An antibody directed at this site on YoeB, a bacterial mRNA interferase, has to complement a chemically mixed surface. Loops and adjoining strands present aromatic and aliphatic side chains among histidines, charged groups and exposed backbone. Covering the nonpolar parts is generally favorable, but every polar group buried along with them gives up water and needs a new partner.

The target sequence was: MVVEISRKFTKQYDKAPLVIRLSFQNRLRIFKEAPYAPILQNHWLKGEWLGHRSINITGDWRAIYFHIDEQRVVFRAIGTHSQLYNK

The starting antibody Fv, made of VH and VL domains, was: VH: EVQLVESGAEVKKPGSSVKVSCKASGYTPKNYYDHWVRQAPGQGLEWMGGIMNIFGIPYYAQKFQGRVTITADESTSTAYMELSSLRSEDTAVYYCARITEETGTAIDVWGQGTTVTVSS VL: QSALTQPASVSGSLGQSVTISCTGTSSDVGGMDYVSWYQQHPGKAPNLMIYENKRASGVSNRFSGSKSGNTASLTISGLQAEDEADYYCSSMGPAVAIVFGGGTKLTVL

Modelled complex:
Amino acid sequence: MVVEISRKFTKQYDKAPLVIRLSFQNRLRIFKEAPYAPILQNHWLKGEWLGHRSINITGDWRAIYFHIDEQRVVFRAIGTHSQLYNK
Amino acid sequence: EVQLVESGAEVKKPGSSVKVSCKASGYTPKNYYDHWVRQAPGQGLEWMGGIMNIFGIPYYAQKFQGRVTITADESTSTAYMELSSLRSEDTAVYYCARITEETGTAIDVWGQGTTVTVSS
Amino acid sequence: QSALTQPASVSGSLGQSVTISCTGTSSDVGGMDYVSWYQQHPGKAPNLMIYENKRASGVSNRFSGSKSGNTASLTISGLQAEDEADYYCSSMGPAVAIVFGGGTKLTVL
Repeated sequence: MVVEISRKFTKQYDKAPLVIRLSFQNRLRIFKEAPYAPILQNHWLKGEWLGHRSINITGDWRAIYFHIDEQRVVFRAIGTHSQLYNK
Repeated sequence: EVQLVESGAEVKKPGSSVKVSCKASGYTPKNYYDHWVRQAPGQGLEWMGGIMNIFGIPYYAQKFQGRVTITADESTSTAYMELSSLRSEDTAVYYCARITEETGTAIDVWGQGTTVTVSS
Repeated sequence: QSALTQPASVSGSLGQSVTISCTGTSSDVGGMDYVSWYQQHPGKAPNLMIYENKRASGVSNRFSGSKSGNTASLTISGLQAEDEADYYCSSMGPAVAIVFGGGTKLTVL
């Protein structure tokens, strides 16, 4: 699994609390080896995030990604549930 | 409510190419995925590939990689599928199909189908 | 070939109920949560009936979907002659690829 990071994600990540940034690094390590591991709660999104999937970081923080192809993904956004879905 | 209207039936020779169009009419949602699904006579449905409108990034089933090209023109609300190096086993009905924001993971709009016959 | 397995045919009498199964592999984690069902009459495009165990708009309440483990099921109650058609299950794979079952021919006796 090849992981790319968008500019939008980087900006949101840099503003996130340190504990969230460290937790994401751990979730990303798990994701690269087992993208559907239960701790990730990986699932398809609807609405404005059509074609994207979400993984859980900790608490209500999520990371949103999509596939370029079977082997490459782009992490596009990171935030709380409210920040990502506008409620 | 959106409707998908495909181009007319085509008869092709082996080794040639076919390009099927799919024009959307009616309400067009902000985000949608257009897919192409074919069905050979007496056979099941087979996914070929798709394109998400917001990114313009096509993706293809492994079986069709290198022979299929999927594009979209948002200015005319039309998607295209081109299949090259045609063989007799490519004789099928070709459907354009749309996943909208409402279902998120299921095709909720289908075109009427385009029959492509490949014969010598 | 499909990662989703359906029986080739099922039959039922007018007024009875039938169930069509759709079985995925255990490696399709989360895939069975996103099963959809399509009805196709001869010479027509498929039509969405069920997605995520919900009825699509305008679909009769005689149609219902369920899931248990790696198996999704479509149940049609009160069979009518017009229910005679081919039925396909489908899931969205881990990347945005769509997978179809092989299809089930329903015969109404």

Residues are numbered sequentially along each chain, not by an antibody convention. Antibody positions carry the prefix VH or VL, and residues without a prefix belong to YoeB. All structures and effects on binding described here were calculated, and none was measured in an experiment. Each variant made one replacement in the template, the best design up to that point.

The replacement VH I99M altered a CDR-H3 isoleucine that only grazed L50 of the target. Predicted affinity was essentially unchanged, and the starting design remained the template. Methionine packed against L50, while VL A95 lost its contact with E70. The longer side chain apparently reached the leucine more easily, but with no net benefit.

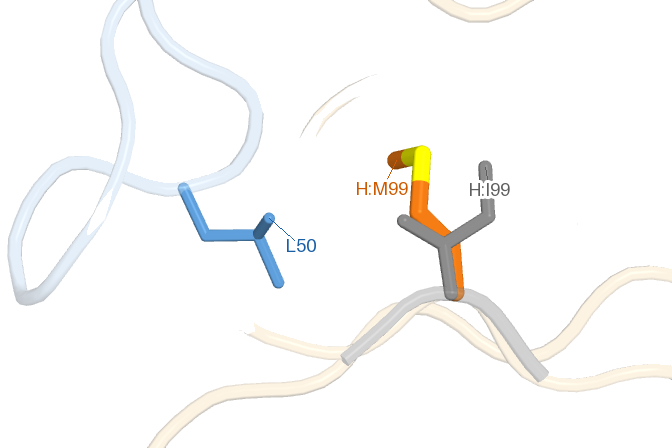
VH I99M is shown beside L50, with the old side chain in gray, the new one in orange and the target in blue. Dashes in these pictures mark polar contacts in a single prediction; the text follows the consensus of the predictions, so the two can differ.

In CDR-H2, VH F55Y added a hydroxyl to a ring that lay against H52, F66 and R76. Predicted affinity rose, and this variant became the template. Tyrosine kept the packing on H52 and F66 and formed hydrogen bonds to H52 and R76. Elsewhere, VH N31 gained a hydrogen bond to the backbone of E48, and the backbone of VL G93 gained one to W44. Tyrosine probably suited this patch because it could satisfy polar neighbors without giving up aromatic packing.

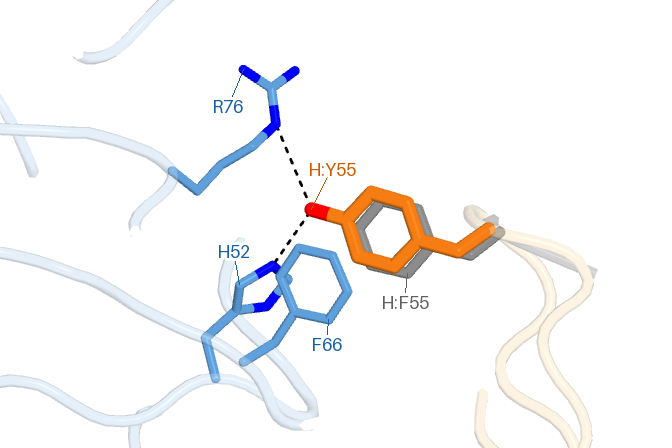
VH F55Y is shown with target residues H52, F66 and R76.

VL V29F enlarged a CDR-L1 valine that had touched Y36 in the starting design but had no consistent target contact in the current template. The replacement was predicted to be neutral and was not kept. The new ring did rest against Y36, so an added aromatic contact was not in itself enough to improve the design.

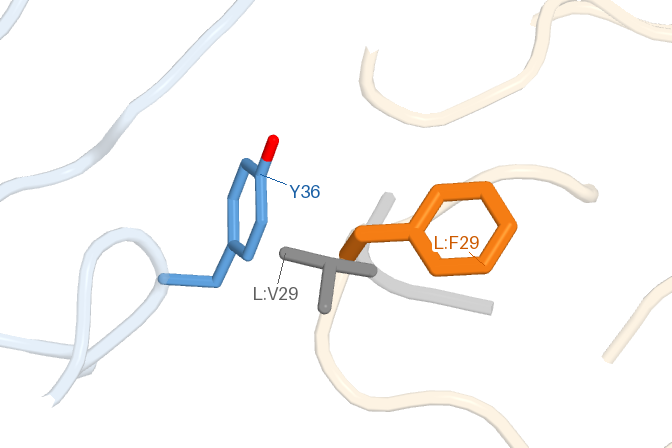
VL V29F is shown with target residue Y36.

VH G104L placed a side chain on a CDR-H3 glycine that lightly touched L45, K46 and L50. Predicted affinity fell sharply, and the template kept its glycine. The complex could not be modelled reliably, which left no new contacts to interpret. Leucine may have been too bulky for the space, or the loop may have needed a backbone conformation that glycine adopts more readily than other residues.

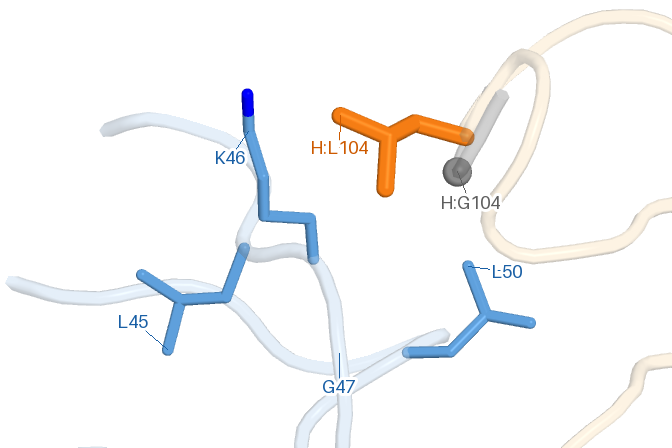
VH G104L is shown with target residues L45, K46, G47 and L50.

The CDR-H2 methionine replaced in VH M52R had packed against G51. This change was predicted to be deleterious and was set aside. Arginine formed a hydrogen bond to the backbone of H67, but the G51 contact disappeared, as did the packing of VH Y55 on F66 and the recently gained hydrogen bonds of VH N31 and VL G93. A charged group probably fitted poorly where a nonpolar side chain had lain, and satisfying it may have disturbed the surrounding interface.

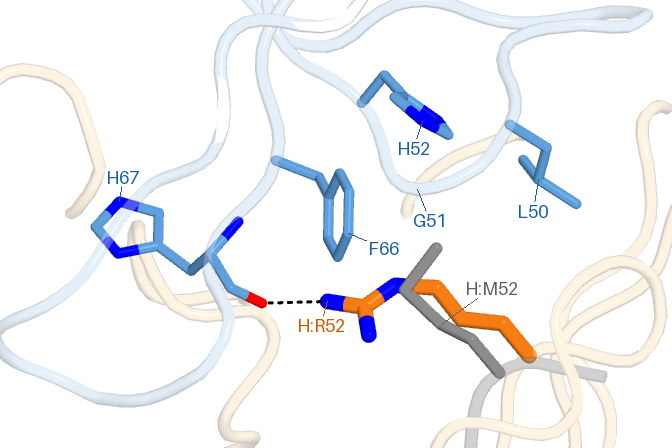
VH M52R is shown among target residues L50, G51, H52, F66 and H67.

VH T105V exchanged a hydroxyl for a methyl group on a CDR-H3 residue that rested on W44. The replacement was predicted to be tolerated without advantage, so threonine stayed. Valine also packed on W44, although VH N31 lost its contact with L50. Because threonine and valine are nearly the same shape, the result suggested that this position depended little on the hydroxyl.

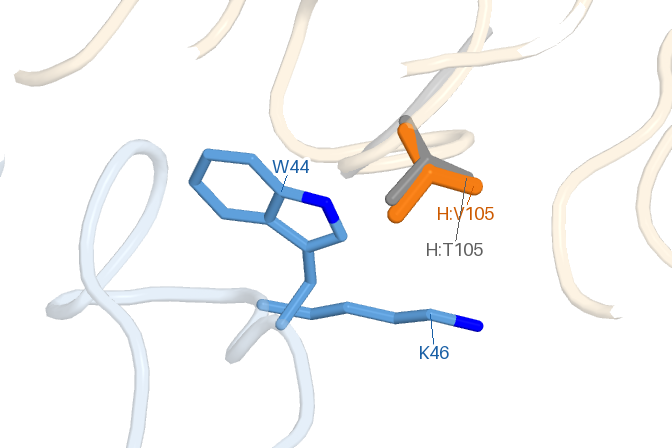
VH T105V is shown with target residues W44 and K46.

In CDR-L1, VL Y34L replaced a tyrosine that both packed on W44 and formed a hydrogen bond to its backbone. Predicted affinity was lower, and the template was retained. Leucine still touched W44 but could not supply the hydrogen bond. The bond from VL G93 to W44 and the contact of VH N31 with L50 also vanished, while VH Y55 gained packing on R76. The likely cost was a target backbone group left without its polar partner.

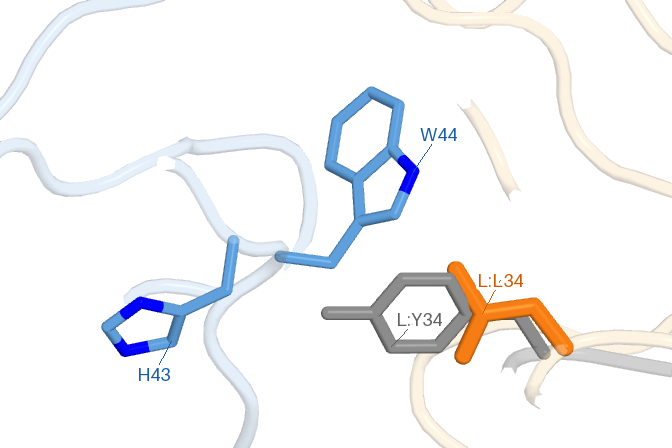
VL Y34L is shown with target residues H43 and W44.

VL G30E introduced an acidic side chain at a CDR-L1 glycine that made no persistent contact with YoeB. The replacement was predicted to be advantageous and joined VH F55Y in the template. Glutamate formed a salt bridge with R53, and the other contacts were unchanged. The gain most plausibly came from reaching a complementary charge while leaving the existing interface intact.

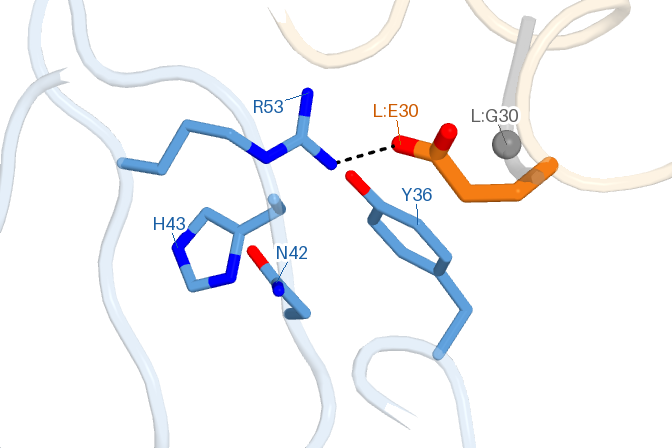
VL G30E is shown with target residues Y36, N42, H43 and R53.

In CDR-L3, VL A95S added a hydroxyl to an alanine that lay against H67 and E70. Predicted affinity hardly moved, and alanine was retained. Serine kept the contact with H67 but not that with E70. Its hydroxyl found no hydrogen-bonding partner on the target, which may explain why the extra polarity brought nothing.

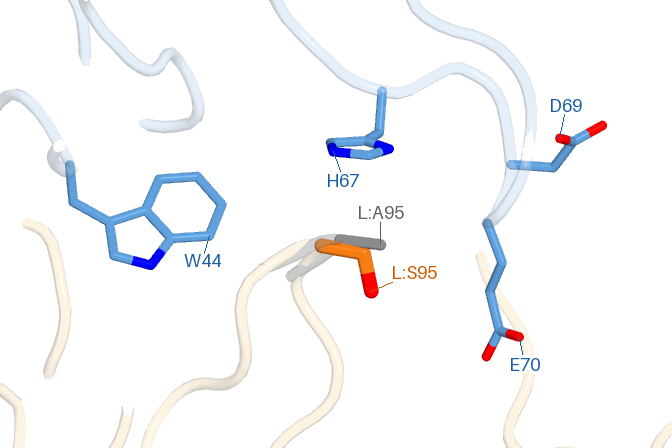
VL A95S is shown with target residues W44, H67, D69 and E70.

VH G104I put a β-branched residue in place of the glycine that skimmed L45, K46 and L50. It was predicted to be severely damaging and was not adopted. Isoleucine packed on K46 and L50, VH N31 packed on E48, and VH Y55 gained a hydrogen bond to R76, an interaction that came and went among the models. VH E101 traded its packing on G47 and L50 for a hydrogen bond to the G47 backbone, and VL Y34 lost its bond to the W44 backbone. The added bulk probably shifted the antibody against this target loop, at a cost that the new contacts could not repay.

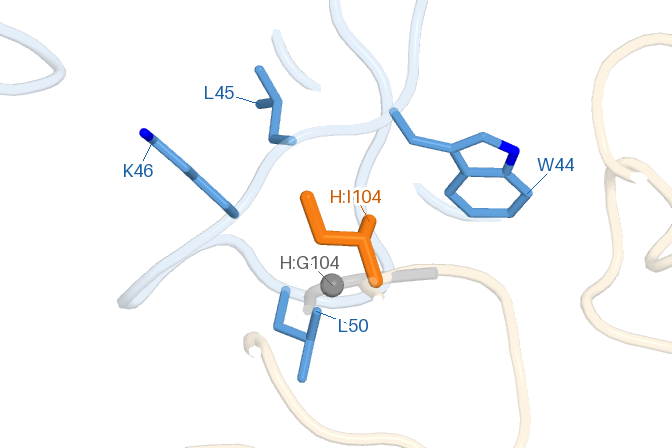
VH G104I is shown with target residues W44, L45, K46 and L50.

The CDR-H1 tyrosine replaced in VH Y33L made only glancing contact with L50 and G51. Predicted affinity was higher with leucine, which was carried into the template. The new side chain packed against both L50 and G51, and VH M52 gained a contact with H52. A compact aliphatic group apparently fitted this nonpolar stretch better than a long, flat phenol, so that the smaller residue made the closer contact.

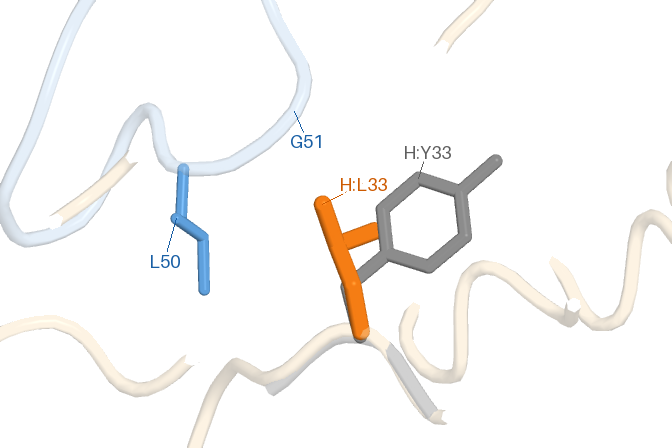
VH Y33L is shown with target residues L50 and G51.

VL Y34F removed only the hydroxyl from the tyrosine that lay on W44 and bonded to its backbone. Predicted affinity fell steeply, and tyrosine was kept. Phenylalanine preserved the packing, and the hydrogen bond was the only interaction lost. Together with VL Y34L, this pointed to the hydroxyl as the important feature. The contacts did not explain why phenylalanine incurred the larger penalty, and the two replacements had been made in different templates.

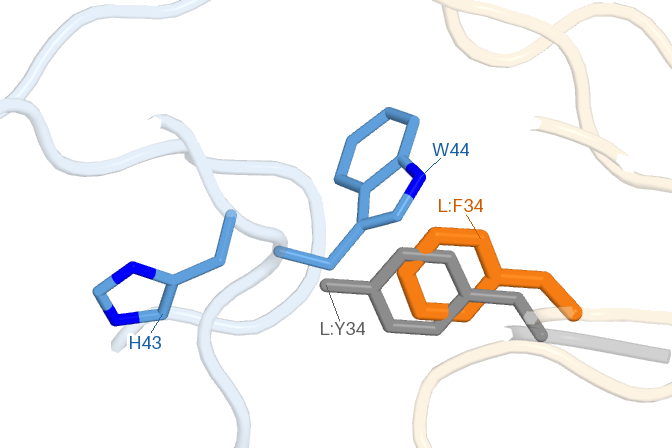
VL Y34F is shown with target residues H43 and W44.

VH Y55L substituted an aliphatic side chain for the tyrosine that, in this template, packed on H52 and F66 and formed a hydrogen bond to H52. The change was predicted to be deleterious, leaving the template as it was. Leucine touched only F66, while VH M52 lost contact with H52 and VL A95 with E70. Both phenylalanine and leucine had thus fared worse than tyrosine, consistent with H52 being best engaged by a ring that bears a hydroxyl.

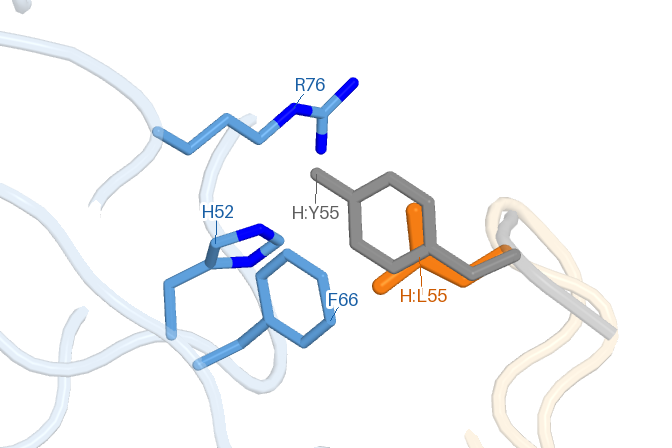
VH Y55L is shown with target residues H52, F66 and R76.

In CDR-L3, VL G93Y placed a large ring on a glycine that brushed W44. This replacement was predicted to be neutral and was not carried forward. Tyrosine likewise made only marginal contact with W44. The backbone of VL M92 gained a hydrogen bond to W44, while that of VL P94 lost one to H67. The position seemed to have room for a side chain but little for it to engage.

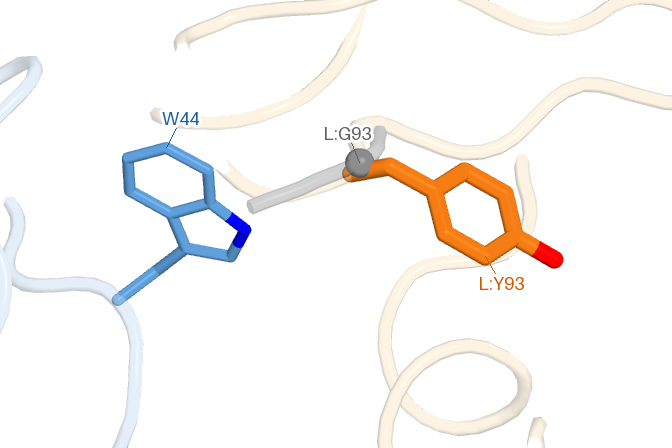
VL G93Y is shown with target residue W44.

VH G104V introduced valine at the glycine that lay just within reach of L45, K46 and L50. Predicted affinity was much lower, and glycine again stayed. Valine packed on K46 and L50, but VH E101 lost its contact with G47, VL Y34 its hydrogen bond to the W44 backbone, and VL E52 its salt bridge with K46. Since leucine, isoleucine and valine all carried large penalties, glycine probably allowed a close approach or loop shape on which neighboring interactions depended.

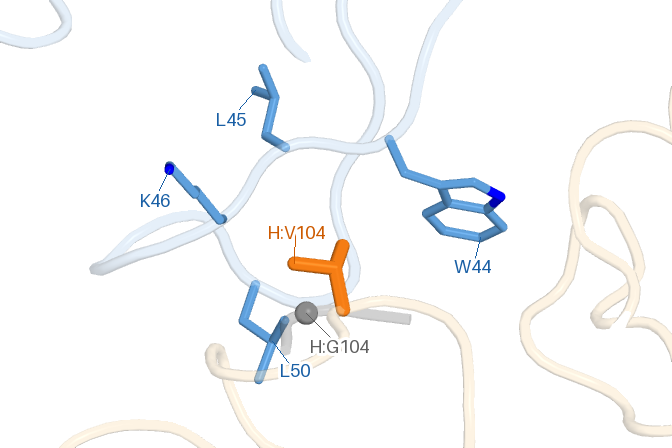
VH G104V is shown with target residues W44, L45, K46 and L50.

VH M52F put an aromatic ring in place of the methionine that now lay against G51 and H52. Predicted affinity stayed about level, and methionine was retained. Phenylalanine kept those contacts and also reached F66. The backbone of VL G93 gained a hydrogen bond to W44, whereas VH N31 lost its packing on L50. Tolerance of this large nonpolar residue suggested that the earlier difficulty with arginine arose more from charge or shape than from bulk.

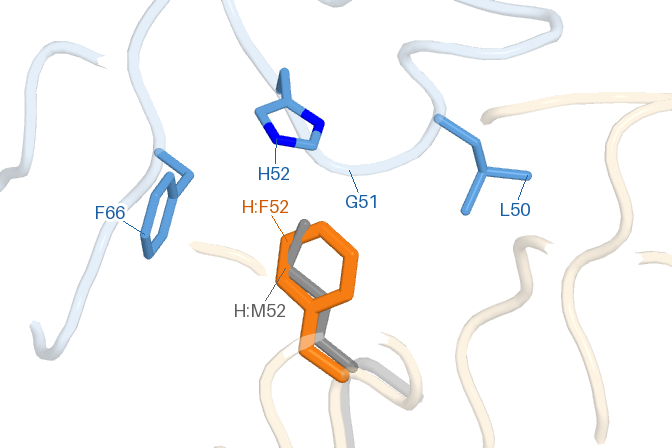
VH M52F is shown with target residues L50, G51, H52 and F66.

In CDR-H1, VH Y32M replaced a tyrosine that had only slight contact with L50. The replacement was predicted to be tolerated, with no gain, and the template did not change. Methionine touched L50 just as lightly, so neither side chain appeared to contribute much to the interface.

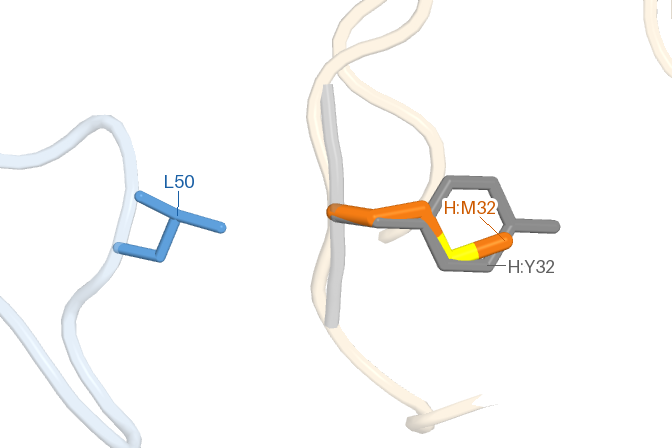
VH Y32M is shown with target residue L50.

The best design overall combined VH F55Y, VL G30E and VH Y33L. Its predicted affinity was much higher than that of the starting Fv, and its interface was modelled with confidence.

Its sequence was: VH: EVQLVESGAEVKKPGSSVKVSCKASGYTPKNYLDHWVRQAPGQGLEWMGGIMNIYGIPYYAQKFQGRVTITADESTSTAYMELSSLRSEDTAVYYCARITEETGTAIDVWGQGTTVTVSS VL: QSALTQPASVSGSLGQSVTISCTGTSSDVEGMDYVSWYQQHPGKAPNLMIYENKRASGVSNRFSGSKSGNTASLTISGLQAEDEADYYCSSMGPAVAIVFGGGTKLTVL

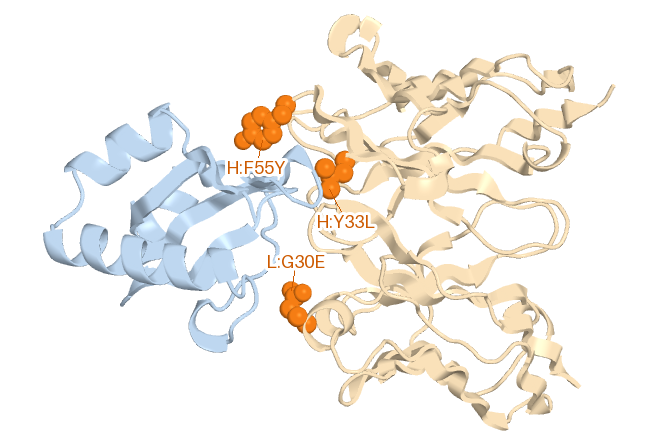
The whole final complex is shown with YoeB in pale blue, the antibody in pale orange and the side chains of VH L33, VH Y55 and VL E30 as orange spheres.

Taken together, the predictions favored a binder that engaged both the side chains and the backbone of the target loop running from W44 to H52. VH T105, VL M92 and VL V96 packed around W44, and VL position 34 called for tyrosine, whose hydroxyl reached the W44 backbone. Farther along the loop, the preferred residues were leucine at VH position 33 against L50 and G51, a nonpolar methionine or phenylalanine at VH position 52, and tyrosine at VH position 55 to pack on F66 and bond to H52. Acidic side chains complemented the target's basic groups, with VL E30 pairing with R53 and the unvaried VL E52 with K46.

The predictions disfavored branched aliphatic side chains in place of VH G104, arginine at VH position 52, and loss of the tyrosine hydroxyl at VL position 34 or VH position 55. Extra packing at VH position 99 or VL position 29 offered no clear return. What they favored was close fit and well-paired polar groups, added in places where the existing interactions could remain undisturbed.